Q: The target is an RWD domain-containing protein from Protostomia, or possibly one domain of it, with the sequence: MACLARLKEDIRVLETAFPRVHNRFQVLTATVDELTCRFIGRNGEKFDVQANITETYPQTAPIWFSDSEDASTLGIVGELANTKPEQFNILYQTKLLIEGYADSMI

The starting minibinder is: NNNPPPGTPAGRRRRRRIRRLQRQMIAAAIKVVRNLDYLSPARVAEILRRLQELEDEMGGMSKAEFKRQFKAIMGMAA

The two are predicted to dock like this:
């Protein structure tokens, strides 16, 4: 129904699924404007990614980016720009992130 | 946060990081908008033009102003 109401619900679901104590993927901060998430590699290495959330969520995709210089992180984040409208919700987007890191054998 | 002064090496490194992130955001937005099948070519062209203008002007604007303008442009894709 309303973009903001949908976003707030999706944030709540996401934070419940991936608390800061989660051993592989953590939502570090979440607002209606921005997400910061962390993937924990098998060796404990941390890979941080961020998303700018548009006011037309989920009609437009979140815009993901990372301050990391890790090539796998930048590649995985770049692939999210190629998603289709049915995949634009942040629950599906973070699933794709987690799968990307798993596929890169991190 | 205690941002380092802009004239210091740490301040210059921070500024370069911010610009790198902003360029990533613009590049990703271009890909997203081109994949929105419901937008007319004219609408896509207008959004891409606005993103290019933002990239050209971002060096002289604050992070907050960049964010406001980026959000406004992406709202055109609704």
């Amino acid at each position: 129904m309303a973009c903001l109401a949908r976003l707030k619900e999706d944030i709540r679901v996401l934070e419940t699924a991936f608390p800061r104590v989660h051993n592989r993927f953590q939502v570090l901060t979440a607002t209606v404007d921005e997400l910061t998430c962390r993937f924990i590699g098998r060796n404990g290495e941390k890979f941080d990614v961020q998303a700018n959330i548009t006011e037309t969520y989920p009609q437009t995709a979140p815009i993901w980016f990372s301050d990391s210089e890790d090539a796998s992180t930048l590649g995985i984040v770049g692939e999210l720009a190629n998603t289709k409208p049915e995949q634009f919700n942040i629950l599906y987007q973070t699933k794709l992130l987690i799968e990307g890191y798993a596929d890169s054998m991190i | 946060n205690n941002n380092p002064p802009p004239g210091t090496p740490a301040g210059r490194r921070r500024r370069r990081r911010i610009r790198r992130l902003q360029r990533q955001m613009i590049a990703a937005a271009i890909k997203v908008v081109r994949n929105l099948d419901y937008l007319s070519p004219a609408r896509v062209a207008e959004i891409l033009r606005r993103l290019q203008e933002l990239e050209d002007e971002m060096g002289g604007m604050s992070k907050a102003e960049f964010k406001r303008q980026f959000k406004a442009i992406m709202g055109m894709a609704a």

A: The structures and effects discussed here all come from a structural model, so they are plausible predictions that no measurement has confirmed.

Q: With the starting design as the reference, what happens when binder arginine 20, in helix 1, changes to methionine?

A: The design is less likely to bind, by the model. Arg20 forms a salt bridge with the target's Asp67, whereas Met20 finds no lasting partner. An uncharged side chain probably has little to offer this acidic loop, and the reference keeps its arginine.

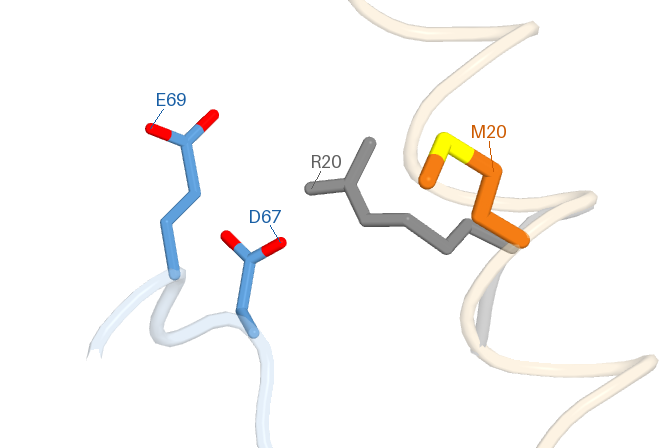
Arginine 20 to methionine near target Asp67 and Glu69, with the old side chain in gray, the new one in orange and target residues in blue. Dashes in these pictures mark polar contacts in a single prediction; a bond that most other predictions lack is treated as absent in the text.

Q: And its neighbor, leucine 21 to arginine?

A: The modelled interface improves, and this becomes the reference. Leu21 lies against the target's Phe65, Ser66 and Asp67. Arg21 keeps the Phe65 contact and forms a salt bridge with Asp67, although binder Arg17 loses its own. Arginine may fit because its hydrocarbon stem can rest on the ring while its charged tip reaches the carboxylate.

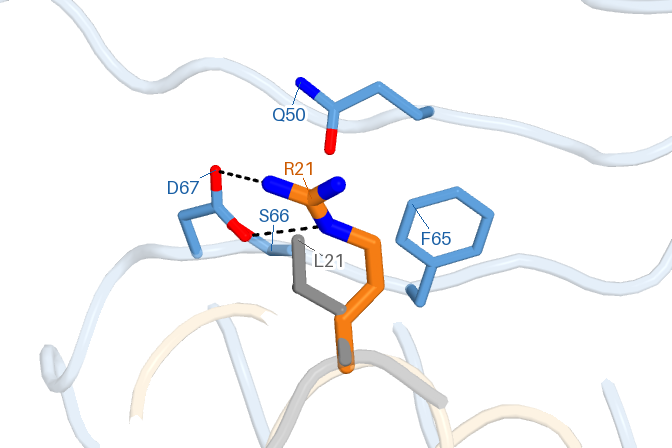
Leucine 21 to arginine, with target Gln50, Phe65, Ser66 and Asp67.

Q: One turn along the helix, what about glutamine 24 to alanine?

A: This is predicted to be deleterious, so Gln24 stays. Both residues touch the target's Phe65, but only glutamine hydrogen-bonds to the backbone of Ser66. The salt bridge from binder Arg21 also disappears. New hydrogen bonds from binder Asn35 to target Ala81 and Asn82 apparently do not compensate.

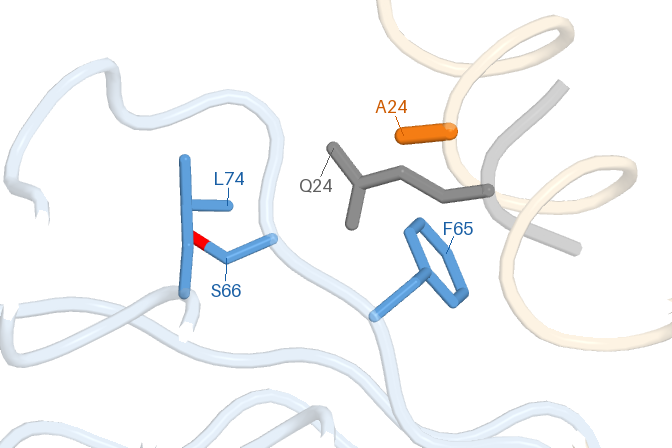
Glutamine 24 to alanine, with target Phe65, Ser66 and Leu74.

Q: In the binder's helix 3, how does phenylalanine 70 to glutamine fare?

A: It is predicted to be neutral, and the reference is unchanged. Phe70 rests on the target's Asn52 and Ile63, which Gln70 only grazes. Binder Met25 also loses contact with Asn52, while binder Asn35 gains a hydrogen bond to the target's Ala81 backbone. Either the ring contributes little or that gain offsets its loss.

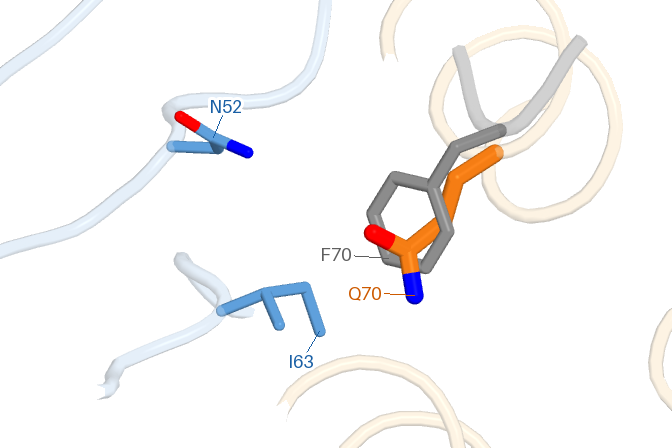
Phenylalanine 70 to glutamine, with target Asn52 and Ile63.

Q: What does lysine 71 to arginine do in the same helix?

A: The design is level with the reference by the score, so lysine remains. The salt bridge from Lys71 to the target's Asp33 gives way to a hydrogen bond from Arg71 to the Ile53 backbone. This looks like an even trade of polar contacts.

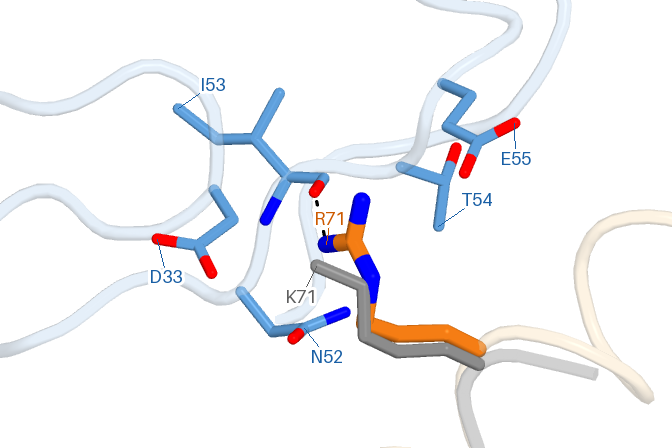
Lysine 71 to arginine, with target Asp33, Asn52, Ile53, Thr54 and Glu55.

Q: A turn further on, what comes of glycine 75 to isoleucine?

A: The design is more likely to bind, by the model, and becomes the reference. Gly75 has no side chain and no persistent contact, while Ile75 settles against the target's loop at Thr54, Glu55 and Thr56. Even polar residues have carbon surfaces to bury, and covering them probably explains the gain.

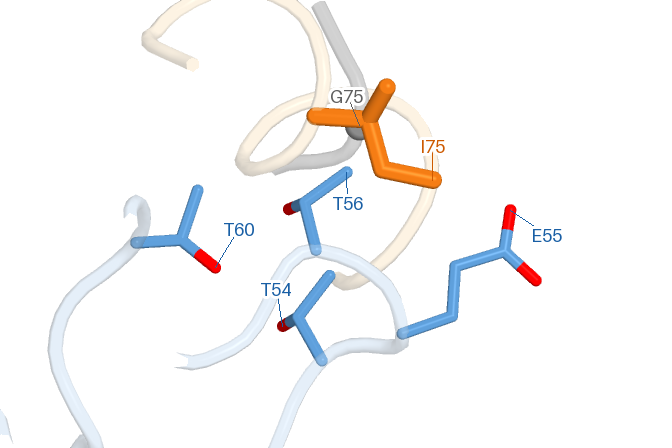
Glycine 75 to isoleucine, with target Thr54, Glu55, Thr56 and Thr60.

Q: Back in helix 1, what about alanine 29 to valine?

A: It is far inferior by the score and is dropped. Ala29 only brushes the target's Ile63. With valine, the model cannot place the binder reliably, so the new contacts are unknown. A branched side chain may crowd the interface or the binder's own fold, but that is conjecture.

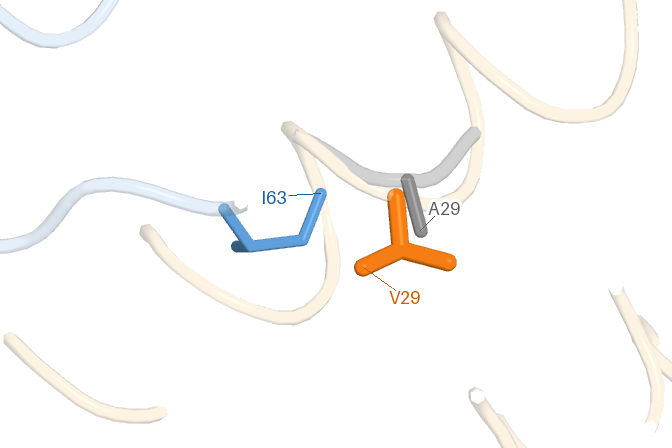
Alanine 29 to valine, with target Ile63.

Q: How does lysine 71 to arginine behave now that Ile75 is present?

A: Again it is predicted to be neutral, and it is not adopted. In this reference, Lys71 has both the salt bridge to target Asp33 and a hydrogen bond to the Ile53 backbone. Arg71 has neither and merely skims target Thr54 and Glu55, which suggests that those lysine contacts are dispensable.

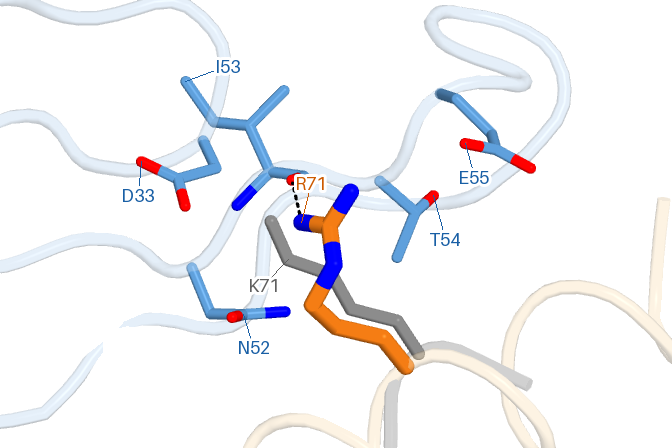
Lysine 71 to arginine in the Ile75 design, with target Asp33, Asn52, Ile53, Thr54 and Glu55.

Q: And lysine 67 to histidine, a turn earlier in helix 3?

A: The modelled interface holds steady, and Lys67 is kept. Its salt bridges to the target's Asp33 and Glu34 are replaced by a hydrogen bond from His67 to Asn52. Exposed salt bridges compete with water, which may be why a mostly uncharged polar residue serves about as well.

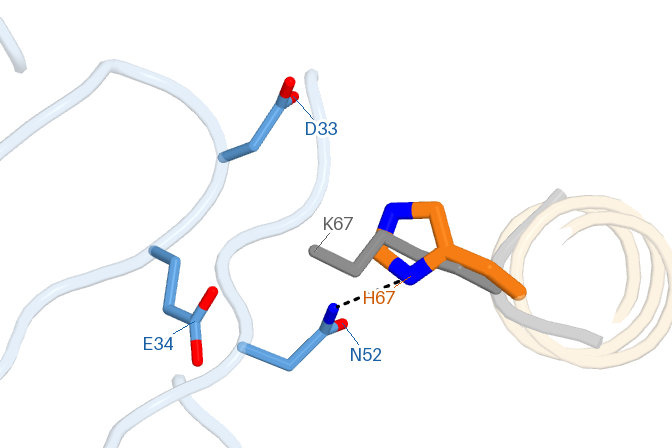
Lysine 67 to histidine, with target Asp33, Glu34 and Asn52.

Q: What is the effect of arginine 17 to phenylalanine in helix 1?

A: The modelled interface deteriorates sharply, so Arg17 stays. Both side chains lie against the target's Asp67, but phenylalanine puts a nonpolar ring beside the carboxylate and removes a positive charge, a likely mismatch. Contacts also shift further along: binder Met25 leaves target Ile63, binder Val32 moves from target Ala61 to Ile63, and binder Leu36 leaves target Pro85.

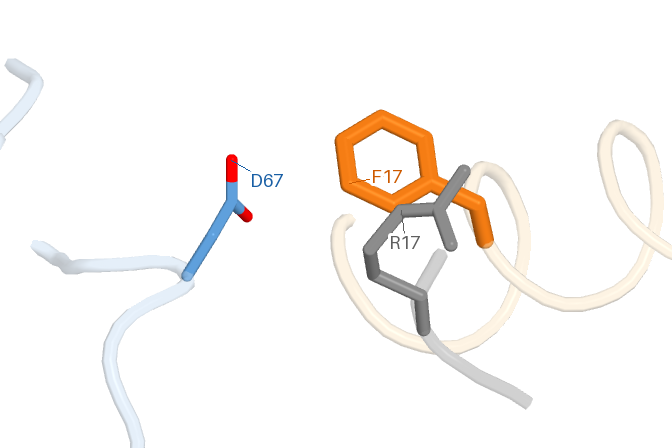
Arginine 17 to phenylalanine, with target Asp67.

Q: What does glutamine 24 to alanine do in the present reference?

A: This time the design is much less likely to bind, by the model, and glutamine is again retained. Contact with the target's Phe65 survives, but the hydrogen bond to the Ser66 backbone goes. Binder Arg17 and Met25 also lose their hold on target Asp67 and Ile63, respectively. The same bond is lost in both backgrounds, which suggests that it helps position helix 1.

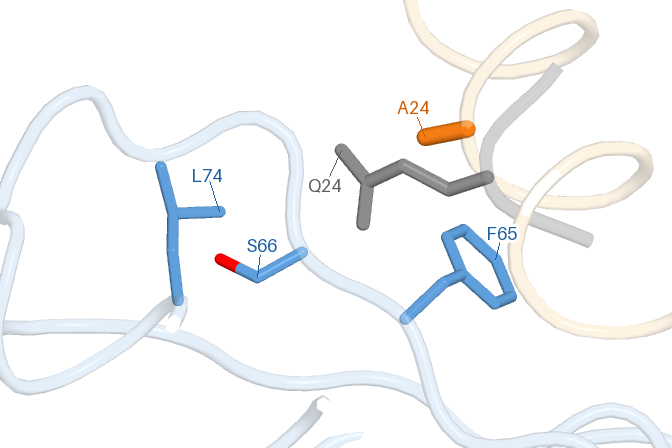
Glutamine 24 to alanine in the Ile75 design, with target Phe65, Ser66 and Leu74.

Q: One turn along, what about alanine 28 to isoleucine?

A: It is predicted to be strongly deleterious and is not carried forward. Ala28 lightly touches the target's Ile63, Trp64 and Ala81. Ile28 presses on Ile63 and Phe65, while binder Met25 loses Ile63 and binder Val32 shifts from Ala61 to Ile63. The added bulk may displace a helix that already sits close, so more contact at one position need not mean a better fit.

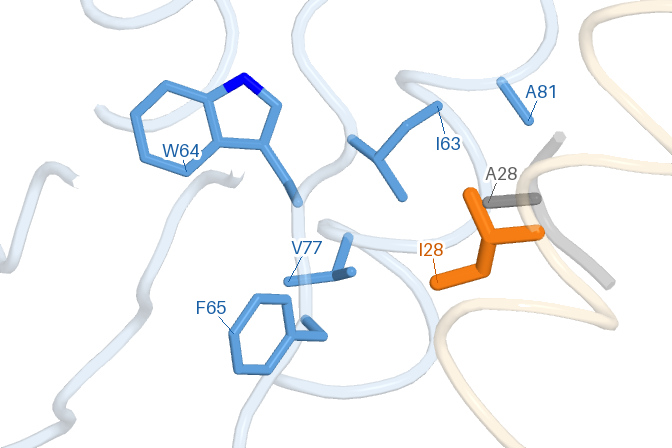
Alanine 28 to isoleucine, with target Ile63, Trp64, Phe65, Val77 and Ala81.

Q: In helix 3, how does lysine 71 to asparagine compare?

A: It is superior by the score and becomes the reference. Asn71 gives up lysine's bonds to target Asp33 and Ile53, instead hydrogen-bonding to Asn52 and resting on Thr54, which binder Ile75 now leaves. Binder Lys67 trades its Asp33 salt bridge for hydrogen bonds to that residue's backbone and to target Asn52. Since arginine brings no gain at position 71, a short amide seems to suit this spot better than a long cation.

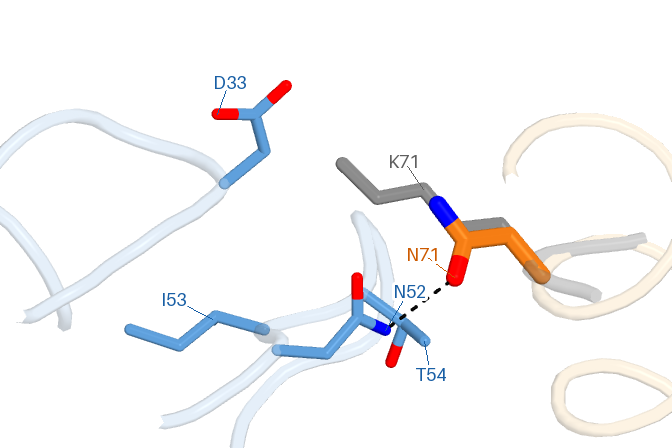
Lysine 71 to asparagine, with target Asp33, Asn52, Ile53 and Thr54.

Q: What happens with alanine 78 to isoleucine, at the binder's C-terminus?

A: The design is about as likely to bind, by the model, and alanine stays. Ala78 touches the target's Thr56, and Ile78 extends that contact to Gln59 and Thr60, while binder Arg17 loses a salt bridge with target Asp67. The changes may cancel, or contacts from a flexible chain end may count for little.

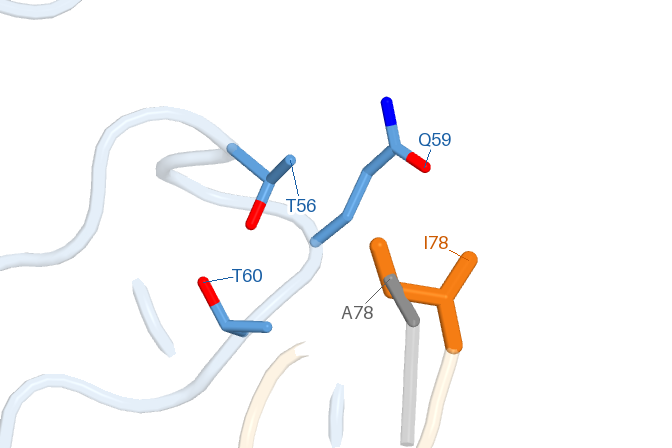
Alanine 78 to isoleucine, with target Thr56, Gln59 and Thr60.

Q: And alanine 29 to glycine, in helix 1?

A: This substitution is predicted to be neutral, leaving the reference as it is. Either residue makes only glancing contact with the target's Ile63. Binder Ala28 gains contact with Ile63, while binder Met74 loses it and binder Phe70 leaves target Asn52. Taken with the valine result, this suggests that position 29 mainly needs to be small.

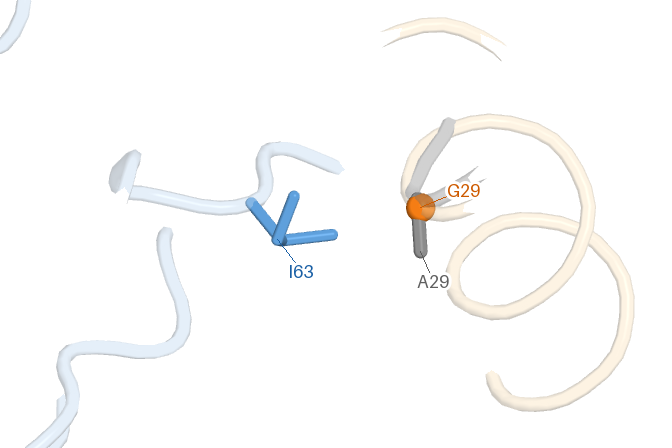
Alanine 29 to glycine, with target Ile63.

Q: At the end of that helix, what about asparagine 35 to glutamine?

A: The design ties with the reference by the score, so Asn35 remains. It sits at the fringe of the target's Ala81, Asn82 and Lys84, whereas the longer Gln35 lies against Asn82 and hydrogen-bonds to it. That bond may simply replace one with water.

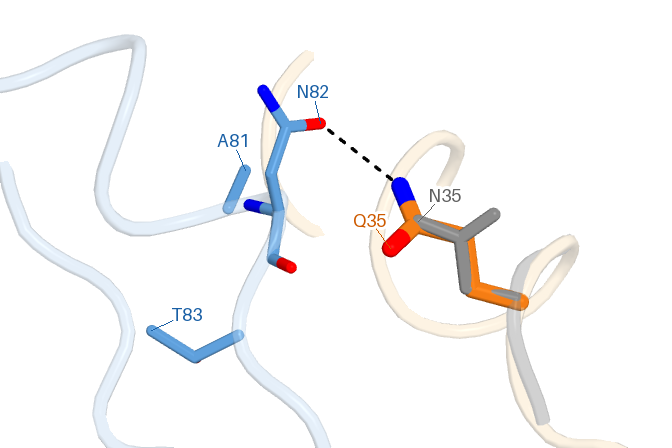
Asparagine 35 to glutamine, with target Ala81, Asn82 and Thr83.

Q: In the binder's adjoining loop, what does leucine 36 to glutamine do?

A: The modelled interface is essentially as good as before, and Leu36 is kept. Its nonpolar contacts with the target's Pro85 and Phe88 give way to a hydrogen bond from Gln36 to the Thr83 backbone. Binder Tyr38 takes over at Pro85, and binder Asn35 bonds to target Ala81 and Asn82, so neighbors appear to compensate.

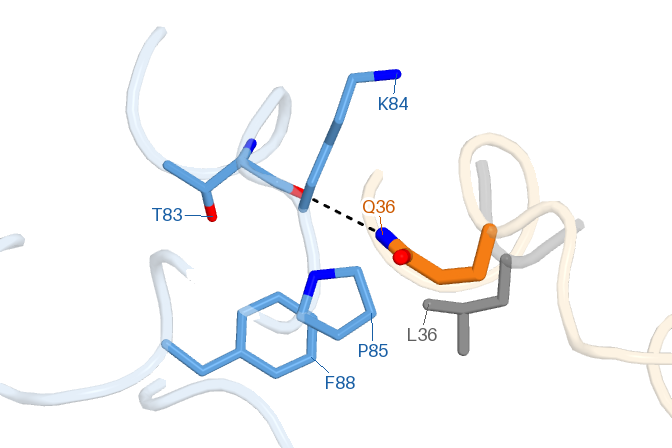
Leucine 36 to glutamine, with target Thr83, Lys84, Pro85 and Phe88.

Q: Which design comes out best overall?

A: The one carrying leucine 21 to arginine, glycine 75 to isoleucine and lysine 71 to asparagine. It is far superior to the start by the score, and the model is confident of its interface.

Its sequence is: NNNPPPGTPAGRRRRRRIRRRQRQMIAAAIKVVRNLDYLSPARVAEILRRLQELEDEMGGMSKAEFKRQFNAIMIMAA

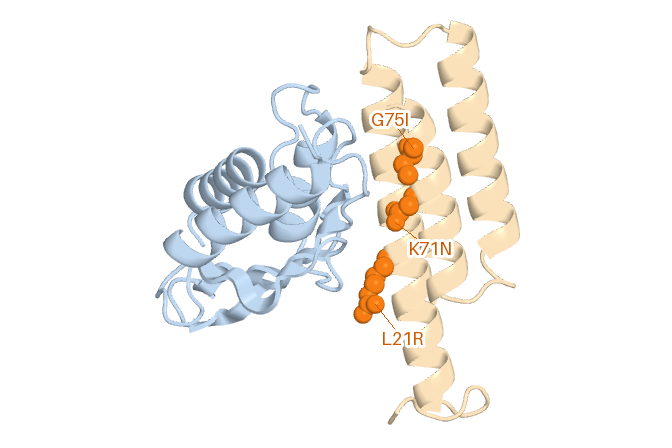
The final complex, with the target in pale blue, the binder in pale orange and the side chains that differ from the start as orange spheres.

Q: What does this target want from a binder?

A: The predictions favor arginines at binder positions 17, 20 and 21 around the target's Asp67, with Gln24 hydrogen-bonding to the target's Ser66 backbone. Binder Met25 and Val32 supply nonpolar contact across target Ala61, Ile63, Phe65 and Ala81, though neither is varied in these steps. In helix 3, the model prefers a short amide at 71 facing target Asn52 and Thr54, and a hydrophobic side chain at 75 against target Glu55 and Thr56.

Binder positions 35, 36, 67, 70 and 78 tolerate the substitutions tried, without gain. The predictions argue against replacing Arg17 or Arg20 with nonpolar residues, trimming Gln24 to alanine, or putting branched side chains at 28 and 29, where small residues are favored.